# Mutating a nanobody against a Bacillota alpha/beta hydrolase

The target was an alpha/beta hydrolase from Bacillota, possibly a single domain of it. Every structure and binding verdict here was computed, and none was measured.

Target sequence: MKTTKFYLAKIPVIIWSVESDKVFIYVHGKMSNKESAKLFASIAQSRGYQTISFDLPEHGERKDENYRCNVFNGVFDLRQISAYALANWKTVSLYACSLGAYFSLQAYKDCINCRYGISYQKYV

Starting nanobody: QVQLVESGGGSVQAGGSLRLSCAASGNTSILKIMGWFRQGPGKEREGVASILIPFNATYYTDSVKGRFTISQDNAKNTIYLQMNSLKPEDTAMYFCAGGKKTKRPELRLDRYLYWGRGTQVTVSS

Co-folded model of the target and the binder:
Amino acid sequence: MKTTKFYLAKIPVIIWSVESDKVFIYVHGKMSNKESAKLFASIAQSRGYQTISFDLPEHGERKDENYRCNVFNGVFDLRQISAYALANWKTVSLYACSLGAYFSLQAYKDCINCRYGISYQKYV
Amino acid sequence: QVQLVESGGGSVQAGGSLRLSCAASGNTSILKIMGWFRQGPGKEREGVASILIPFNATYYTDSVKGRFTISQDNAKNTIYLQMNSLKPEDTAMYFCAGGKKTKRPELRLDRYLYWGRGTQVTVSS
């Protein structure tokens, strides 16, 4: 599966799959990282979606940062990822796990007209 | 109708730091990606770092990750390259480049339509 890795500000990011007009923002859970989106991304690709995953504070490439994984920092990062996705894809959906789901609900709590899907699913 | 002017080059000892600047002028609203490239003596031009405008979506070639940081000041139509922990192999002419919209930062030469004249960076051992 095609992947592209880069940084949005200090946020490590992976874009999964071939080019499409549709994207999922994948928000990983506690004790996980941006690479955990691989299985989800393969399923999303079969439905014509790309996937964006990123490392939450203190996770993945960010374990040595002084940027703590709290609601303020998690929400701030997710808002940066969302703005980037909305500027570059026609359809933006969200898939979030555990801690990621909590940050997502806080980030989008005032967005009555958003066309995002939010779901919680624990992978094993 | 876009002009790119680099500055900040010079000579430093290994382990030192330099900050390059690239000021854009003219029809700068068409610049959606900018980047730094370098060319050492007798070598092909290679990508160093790229950034999407106005997003801080950045990409680095592996040899500079953790040492170099690309950034932007959109109010001044300027990008920067902070180069830390410089090595003799970083010695090169550094070029600023700009191009049209893409979804991701990348270092492919064919994405870049506008080029500066370059600024020399020399790192002595």

Residues are numbered sequentially along each chain, without an antibody numbering scheme.

The starting design held the target with two loops. In CDR2, Asn56 and Thr58 made backbone-to-backbone hydrogen bonds with target Ala9 and Tyr7, much as neighbouring strands do. Ala57 lay against target Phe6, and Phe55 against the helical target residues Tyr84 and Ala87. In CDR3, Lys103 and Arg104 both formed salt bridges with target Glu19, while Pro105 rested on target Phe6.

## 1. Phe55→Val

Phe55→Val was predicted to impair binding. The ring had covered target Tyr84 and Ala87, and the variant could not be placed reliably. Valine is probably too short to reach that helical surface.

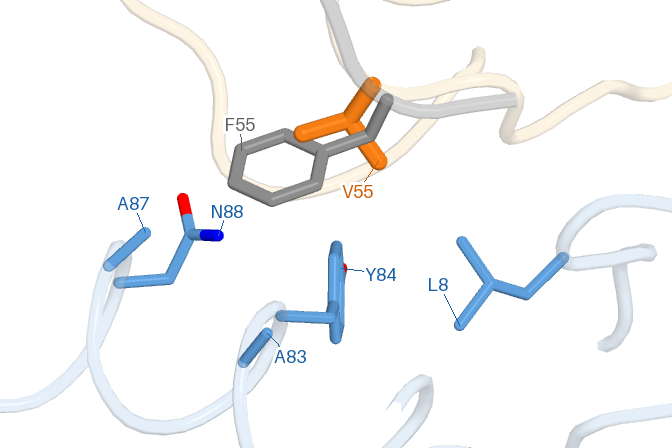
Phe55→Val near target Tyr84 and Ala87, with the old side chain gray, the new one orange and target residues blue. These views use one predicted model apiece and draw its polar contacts as dashes; the discussion ignores those that don't recur across predictions.

## 2. Leu52→Thr, Thr58→Pro, Lys103→Asn

With Leu52→Thr, Thr58→Pro and Lys103→Asn, the modelled interaction got much weaker. No dependable binding position emerged. Leu52 had only grazed target Tyr84, but proline could disrupt the backbone pairing with target Tyr7, and asparagine lacks lysine's reach and charge. Their effects could not be separated.

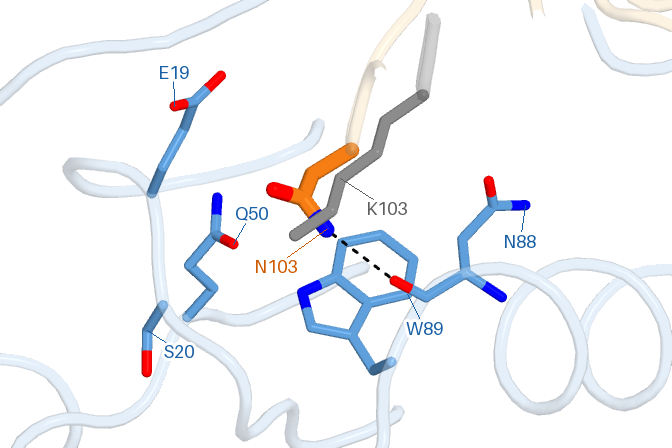
Lys103→Asn with target Glu19, Ser20, Asn88 and Trp89.

## 3. Tyr59→Asp

Tyr59→Asp was inferior by the score. Its placement was uncertain, although the tyrosine had only brushed target Lys5 and Phe6. Such light contacts did not explain the loss.

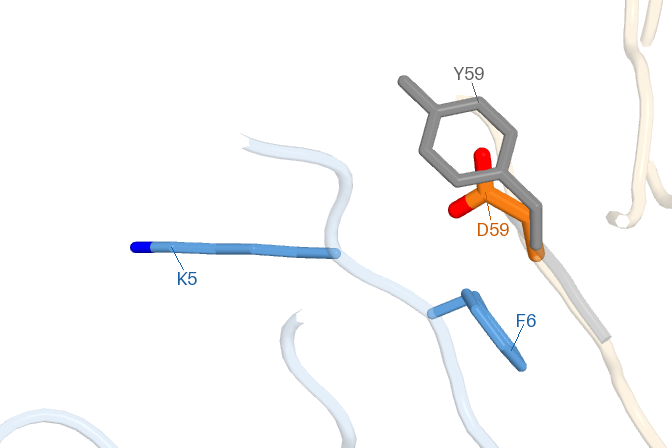
Tyr59→Asp beside target Lys5 and Phe6.

## 4. Ala57→Leu, Thr58→Leu, Lys103→Gln

Together, Ala57→Leu, Thr58→Leu and Lys103→Gln were predicted to destabilize the complex greatly. The model settled on no clear arrangement. The leucines added bulk where CDR2 met the target strand, and glutamine could not keep the salt bridge to target Glu19. Any of these might have contributed.

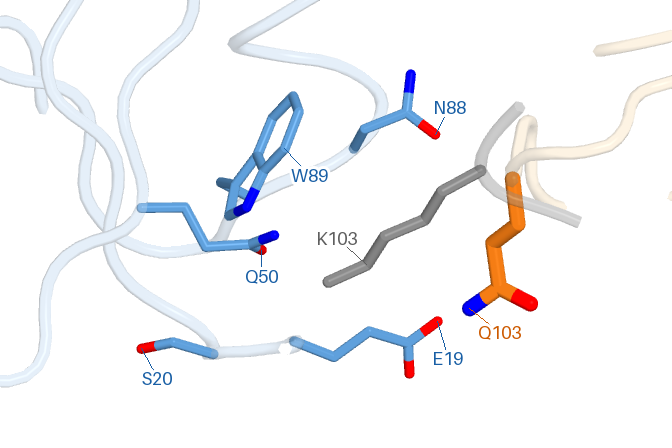
Lys103→Gln with target Glu19, Gln50 and Trp89.

## 5. Ala57→Tyr, Lys103→Arg, Pro105→Phe

The variant carrying Ala57→Tyr, Lys103→Arg and Pro105→Phe was predicted to bind far more weakly. It docked ambiguously. Both small residues resting on target Phe6 had become large aromatics, so crowding was plausible, though this step isolated no cause.

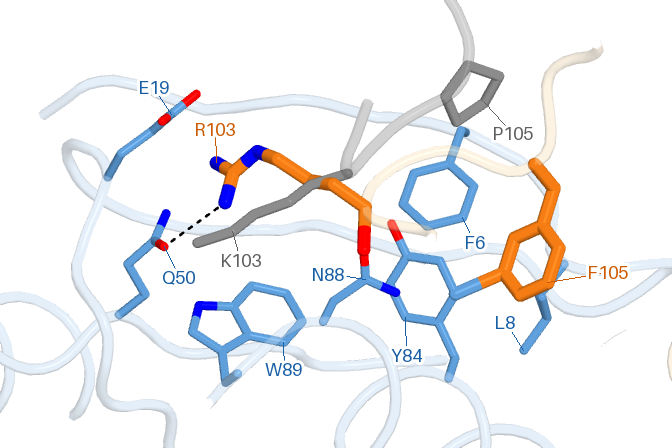
Lys103→Arg and Pro105→Phe with target Phe6, Glu19, Tyr84 and Trp89.

## 6. Lys103→Arg

Alone, Lys103→Arg left predicted binding about the same. Arginine kept lysine's target contacts: the Glu19 salt bridge, the hydrogen bond to the Ser20 backbone, the bond from its own backbone to Tyr84, and packing on Asn88 and Trp89. It added a salt bridge to target Asp21 and hydrogen bonds to target Gln50 and the Asn88 backbone, without net benefit.

The mutation was not kept, but its neutrality suggested that the other mutations drove the loss in step 5.

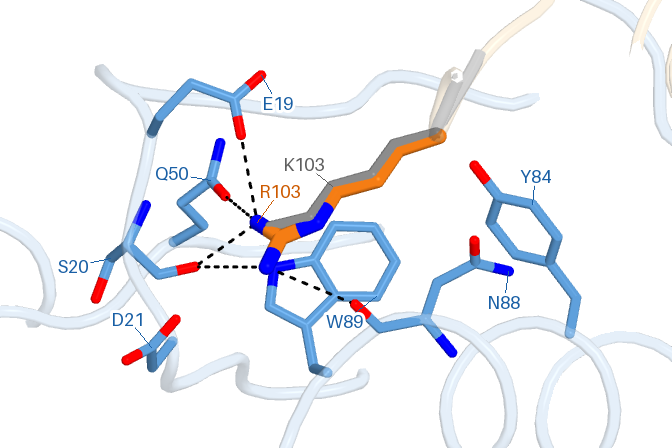
Lys103→Arg among target Glu19, Ser20, Asp21, Gln50 and Asn88.

## 7. Arg104→Tyr

Arg104→Tyr was predicted to improve binding greatly. Arginine had paired with target Glu19 and touched Thr4, but sat near the like charge of target Lys2. Tyrosine packed against target Thr4, Ile15, Glu19 and Trp89 and hydrogen-bonded to Glu19 and Gln50. Binder Lys101 also gained a hydrogen bond to the backbone of target Ala87.

A neutral ring with a polar tip apparently suited this partly hydrophobic patch, and relief of charge repulsion may have helped. This became the working design.

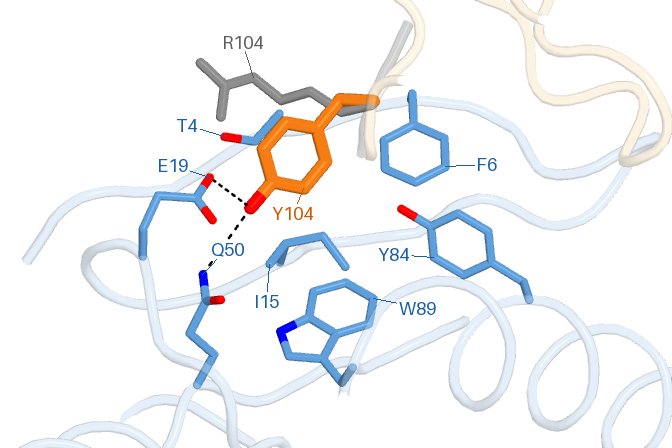
Arg104→Tyr with target Thr4, Ile15, Glu19, Gln50 and Trp89.

## 8. Ala57→Ile, Lys101→Val, Tyr104→Asn

Ala57→Ile, Lys101→Val and Tyr104→Asn proved far inferior to the working design by the score. No trustworthy pose resulted. The set removed the new ring and the lysine that bonded to target Ala87, and enlarged a residue now touching both target Phe6 and Leu8. None could be blamed individually.

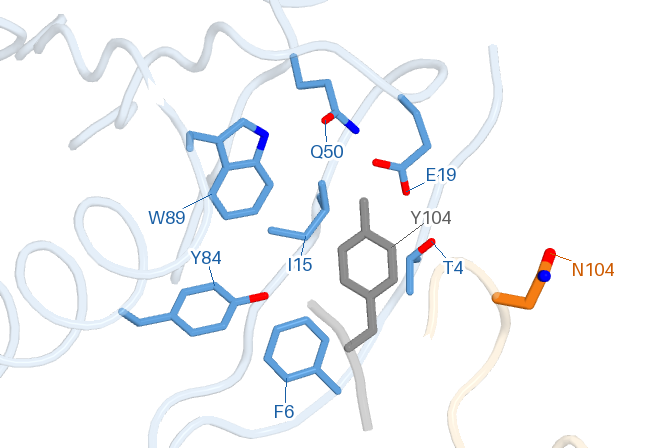
Tyr104→Asn, overlaid on the earlier design's pose, near target Thr4, Ile15 and Trp89.

## 9. Asp110→Gly

Asp110→Gly made no appreciable difference to the modelled interaction. Neither residue at this CDR3 position touched the target consistently, and the aspartate stayed.

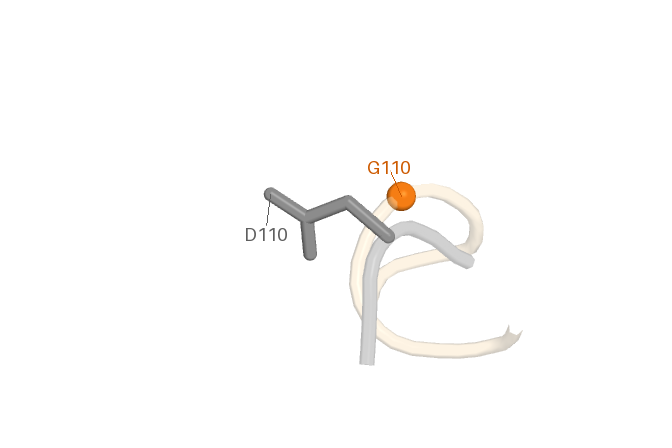
Asp110→Gly, with no target residue near enough to draw.

## 10. Tyr104→Leu

After Tyr104→Leu, the modelled interaction got weaker. Leucine packed on target Thr4, Phe6 and Ile15, but lost the contact with Trp89 and the hydrogen bonds to Glu19 and Gln50. Hydrophobicity alone seemed insufficient, with tyrosine's reach, ring or hydroxyl supplying something more.

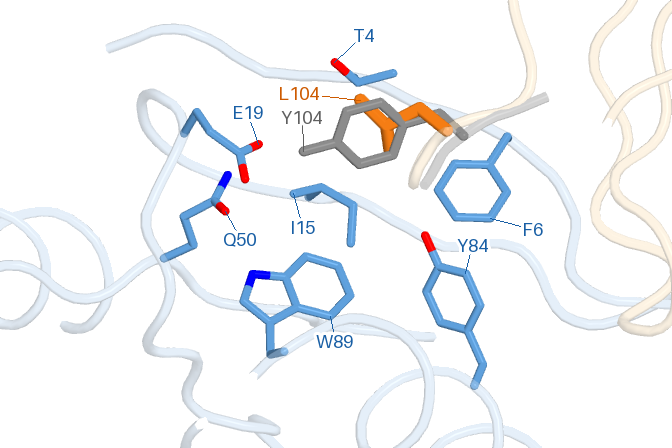
Tyr104→Leu with target Thr4, Phe6, Ile15, Glu19 and Gln50.

## 11. Lys103→Arg

Lys103→Arg, now beside Tyr104, was again about level by the score. Arginine gave up the salt bridge to target Glu19 but added hydrogen bonds to target Gln50 and the Asn88 backbone, while binder Phe55 gained contact with target Ala83. The exchange appeared to balance, and lysine stayed.

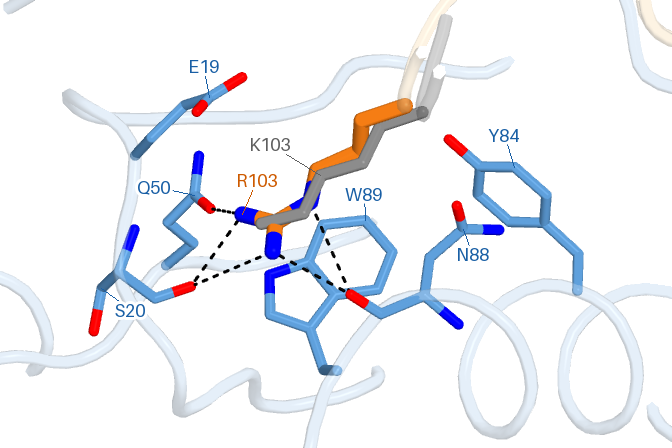
Lys103→Arg with target Glu19, Ser20, Gln50, Asn88 and Trp89.

## 12. Ala57→Asp

Ala57→Asp was predicted to impair binding severely. Alanine's methyl group had nestled against target Phe6 and Leu8, whereas the variant found no convincing placement. Burying a carboxylate against those nonpolar side chains would probably be costly.

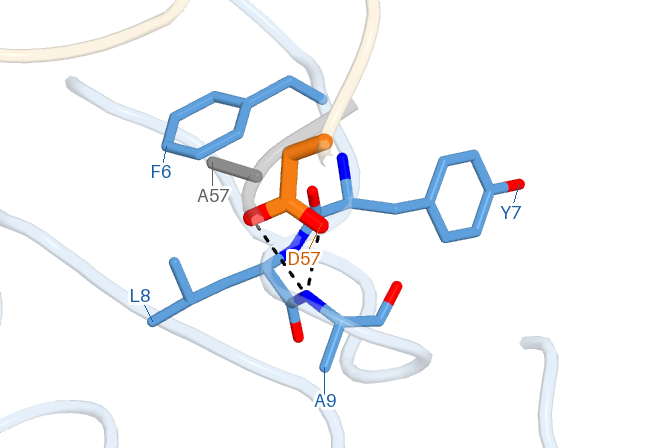
Ala57→Asp beside target Phe6, Tyr7, Leu8 and Ala9.

## 13. Thr58→Ser

Predicted binding held roughly steady with Thr58→Ser. The backbone hydrogen bond to target Tyr7 survived, and binder Phe55 picked up target Ala83. Threonine's methyl group seemed dispensable, as would fit a backbone-mediated contact. The working design was unchanged.

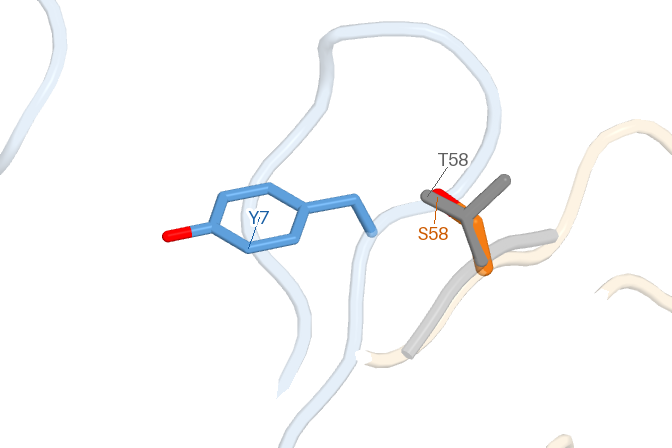
Thr58→Ser beside target Tyr7.

## 14. Tyr59→Ser, Lys103→Ile, Tyr104→Asn

Combining Tyr59→Ser, Lys103→Ile and Tyr104→Asn was predicted to destabilize the complex sharply. Its geometry remained unresolved. Tyr59 had merely skimmed target Lys5, so stripping both CDR3 side chains around target Glu19 and Trp89 seemed the likelier cause, though this was not isolated.

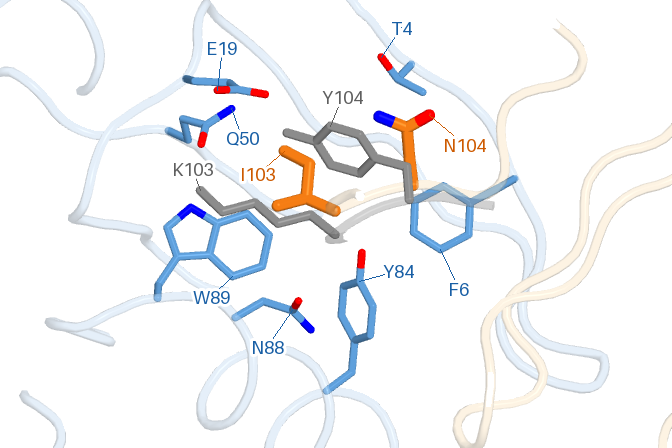
Lys103→Ile and Tyr104→Asn with target Thr4, Glu19, Gln50 and Trp89.

## 15. Ala57→Tyr

Ala57→Tyr made the modelled interaction much weaker. The ring kept contact with target Phe6 and Leu8 and reached Tyr84. Binder Tyr59 and Tyr104 gained packing on target Phe6, and binder Tyr60 on target Tyr7.

However, binder Phe55 lost target Tyr84 and Ala87, and binder Lys101 lost its hydrogen bond to Ala87. The bulky ring appeared to push the nanobody off the helix, which the new contacts did not make up for.

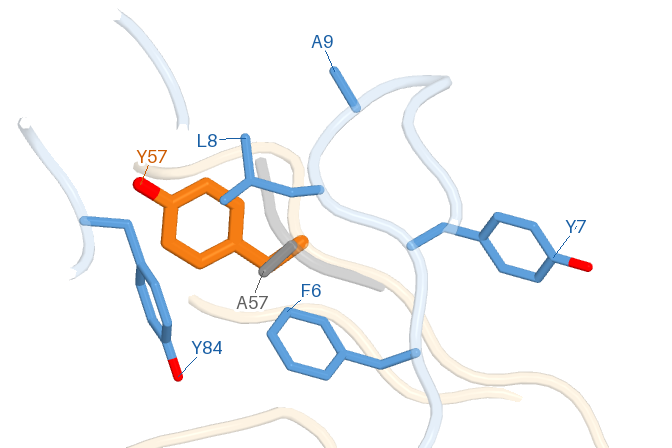
Ala57→Tyr with target Phe6, Leu8 and Tyr84.

## 16. Leu52→His, Tyr59→Phe, Tyr104→Asp

With Leu52→His, Tyr59→Phe and Tyr104→Asp, the nanobody was predicted to bind much more weakly. It could not be positioned with confidence. The first two positions had been marginal contacts, whereas aspartate replaced a well-packed ring with a negative charge near target Glu19. That was a plausible but unproven cause.

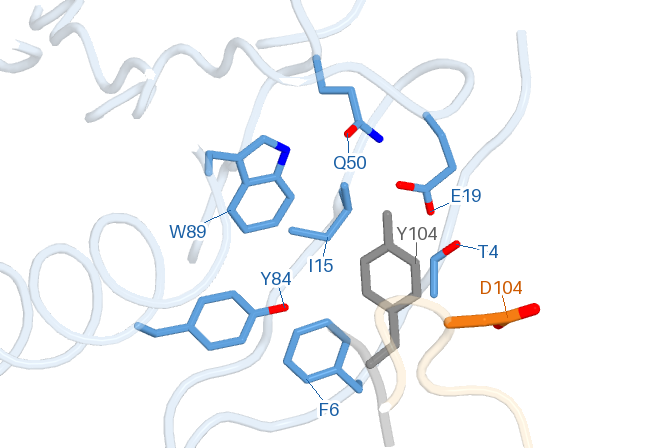
Tyr104→Asp, overlaid on the earlier design's pose, near target Ile15, Glu19 and Gln50.

## 17. Ile33→Leu, Lys103→Arg, Leu113→Asn

The set of Ile33→Leu, Lys103→Arg and Leu113→Asn was predicted to bind more tightly. Arginine again traded the target Glu19 salt bridge for hydrogen bonds to target Gln50 and the Asn88 backbone, and binder Lys101 gained a hydrogen bond to Asn88. Positions 33 in CDR1 and 113 in CDR3 had no stable target contact before or after.

Since Lys103→Arg alone had been neutral, an indirect effect on loop shape was possible, but the contacts did not identify the source of the gain. All three mutations were carried forward.

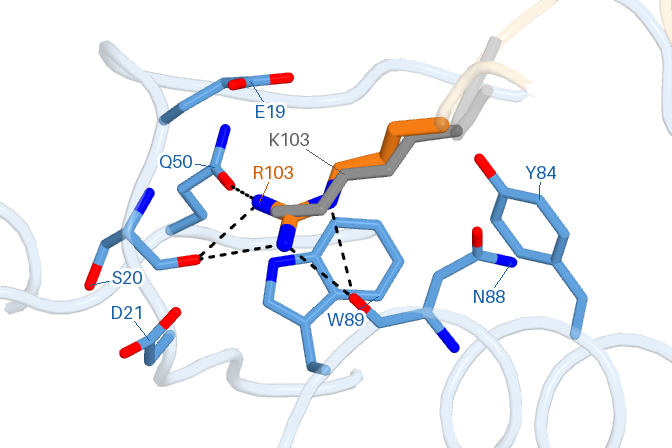
Lys103→Arg with target Ser20, Gln50, Tyr84, Asn88 and Trp89.

## The resulting design

Step 17 gave the best design, carrying Ile33→Leu, Lys103→Arg, Arg104→Tyr and Leu113→Asn. It was far superior to the start by the score, and its predicted interface was moderately confident.

Final nanobody: QVQLVESGGGSVQAGGSLRLSCAASGNTSILKLMGWFRQGPGKEREGVASILIPFNATYYTDSVKGRFTISQDNAKNTIYLQMNSLKPEDTAMYFCAGGKKTRYPELRLDRYNYWGRGTQVTVSS

Framework residues Tyr60 and Lys65 packed on target Tyr7, with Lys65 also hydrogen-bonding to it. Tyr104 packed on target Thr4, Phe6 and Ile15, but its earlier hydrogen bonds were not seen, leaving their importance uncertain.

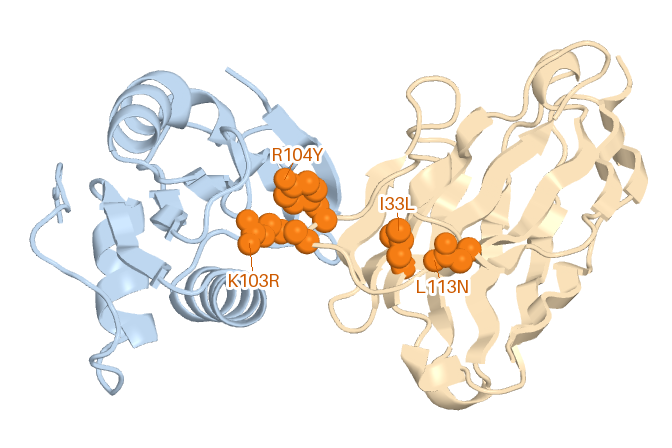
The final complex, with the target pale blue, the binder pale orange and side chains that differ from the start as orange spheres.

## What this target wants

The predictions favor a CDR2 whose backbone at positions 56 and 58 pairs with target Ala9 and Tyr7, with threonine or serine at 58. They favor a large aromatic such as Phe55 against the target helix, and a small nonpolar Ala57 against target Phe6.

In CDR3, they favor a long basic residue at 103, lysine or arginine, lying along target Asn88 and Trp89. At 104, tyrosine beside target Thr4 and Ile15 gave the clearest predicted gain and outperformed both arginine and leucine. Lys101 and Pro105 supplied further contacts but were never changed alone.

The predictions argue against shrinking Phe55, placing aspartate or tyrosine at 57, or placing aspartate at 59. Neutral residues at 103 and small polar ones at 104 also fared badly, though only in combinations. Extra contacts were no guarantee of tighter predicted binding, especially when they came at the expense of the grip on the target helix.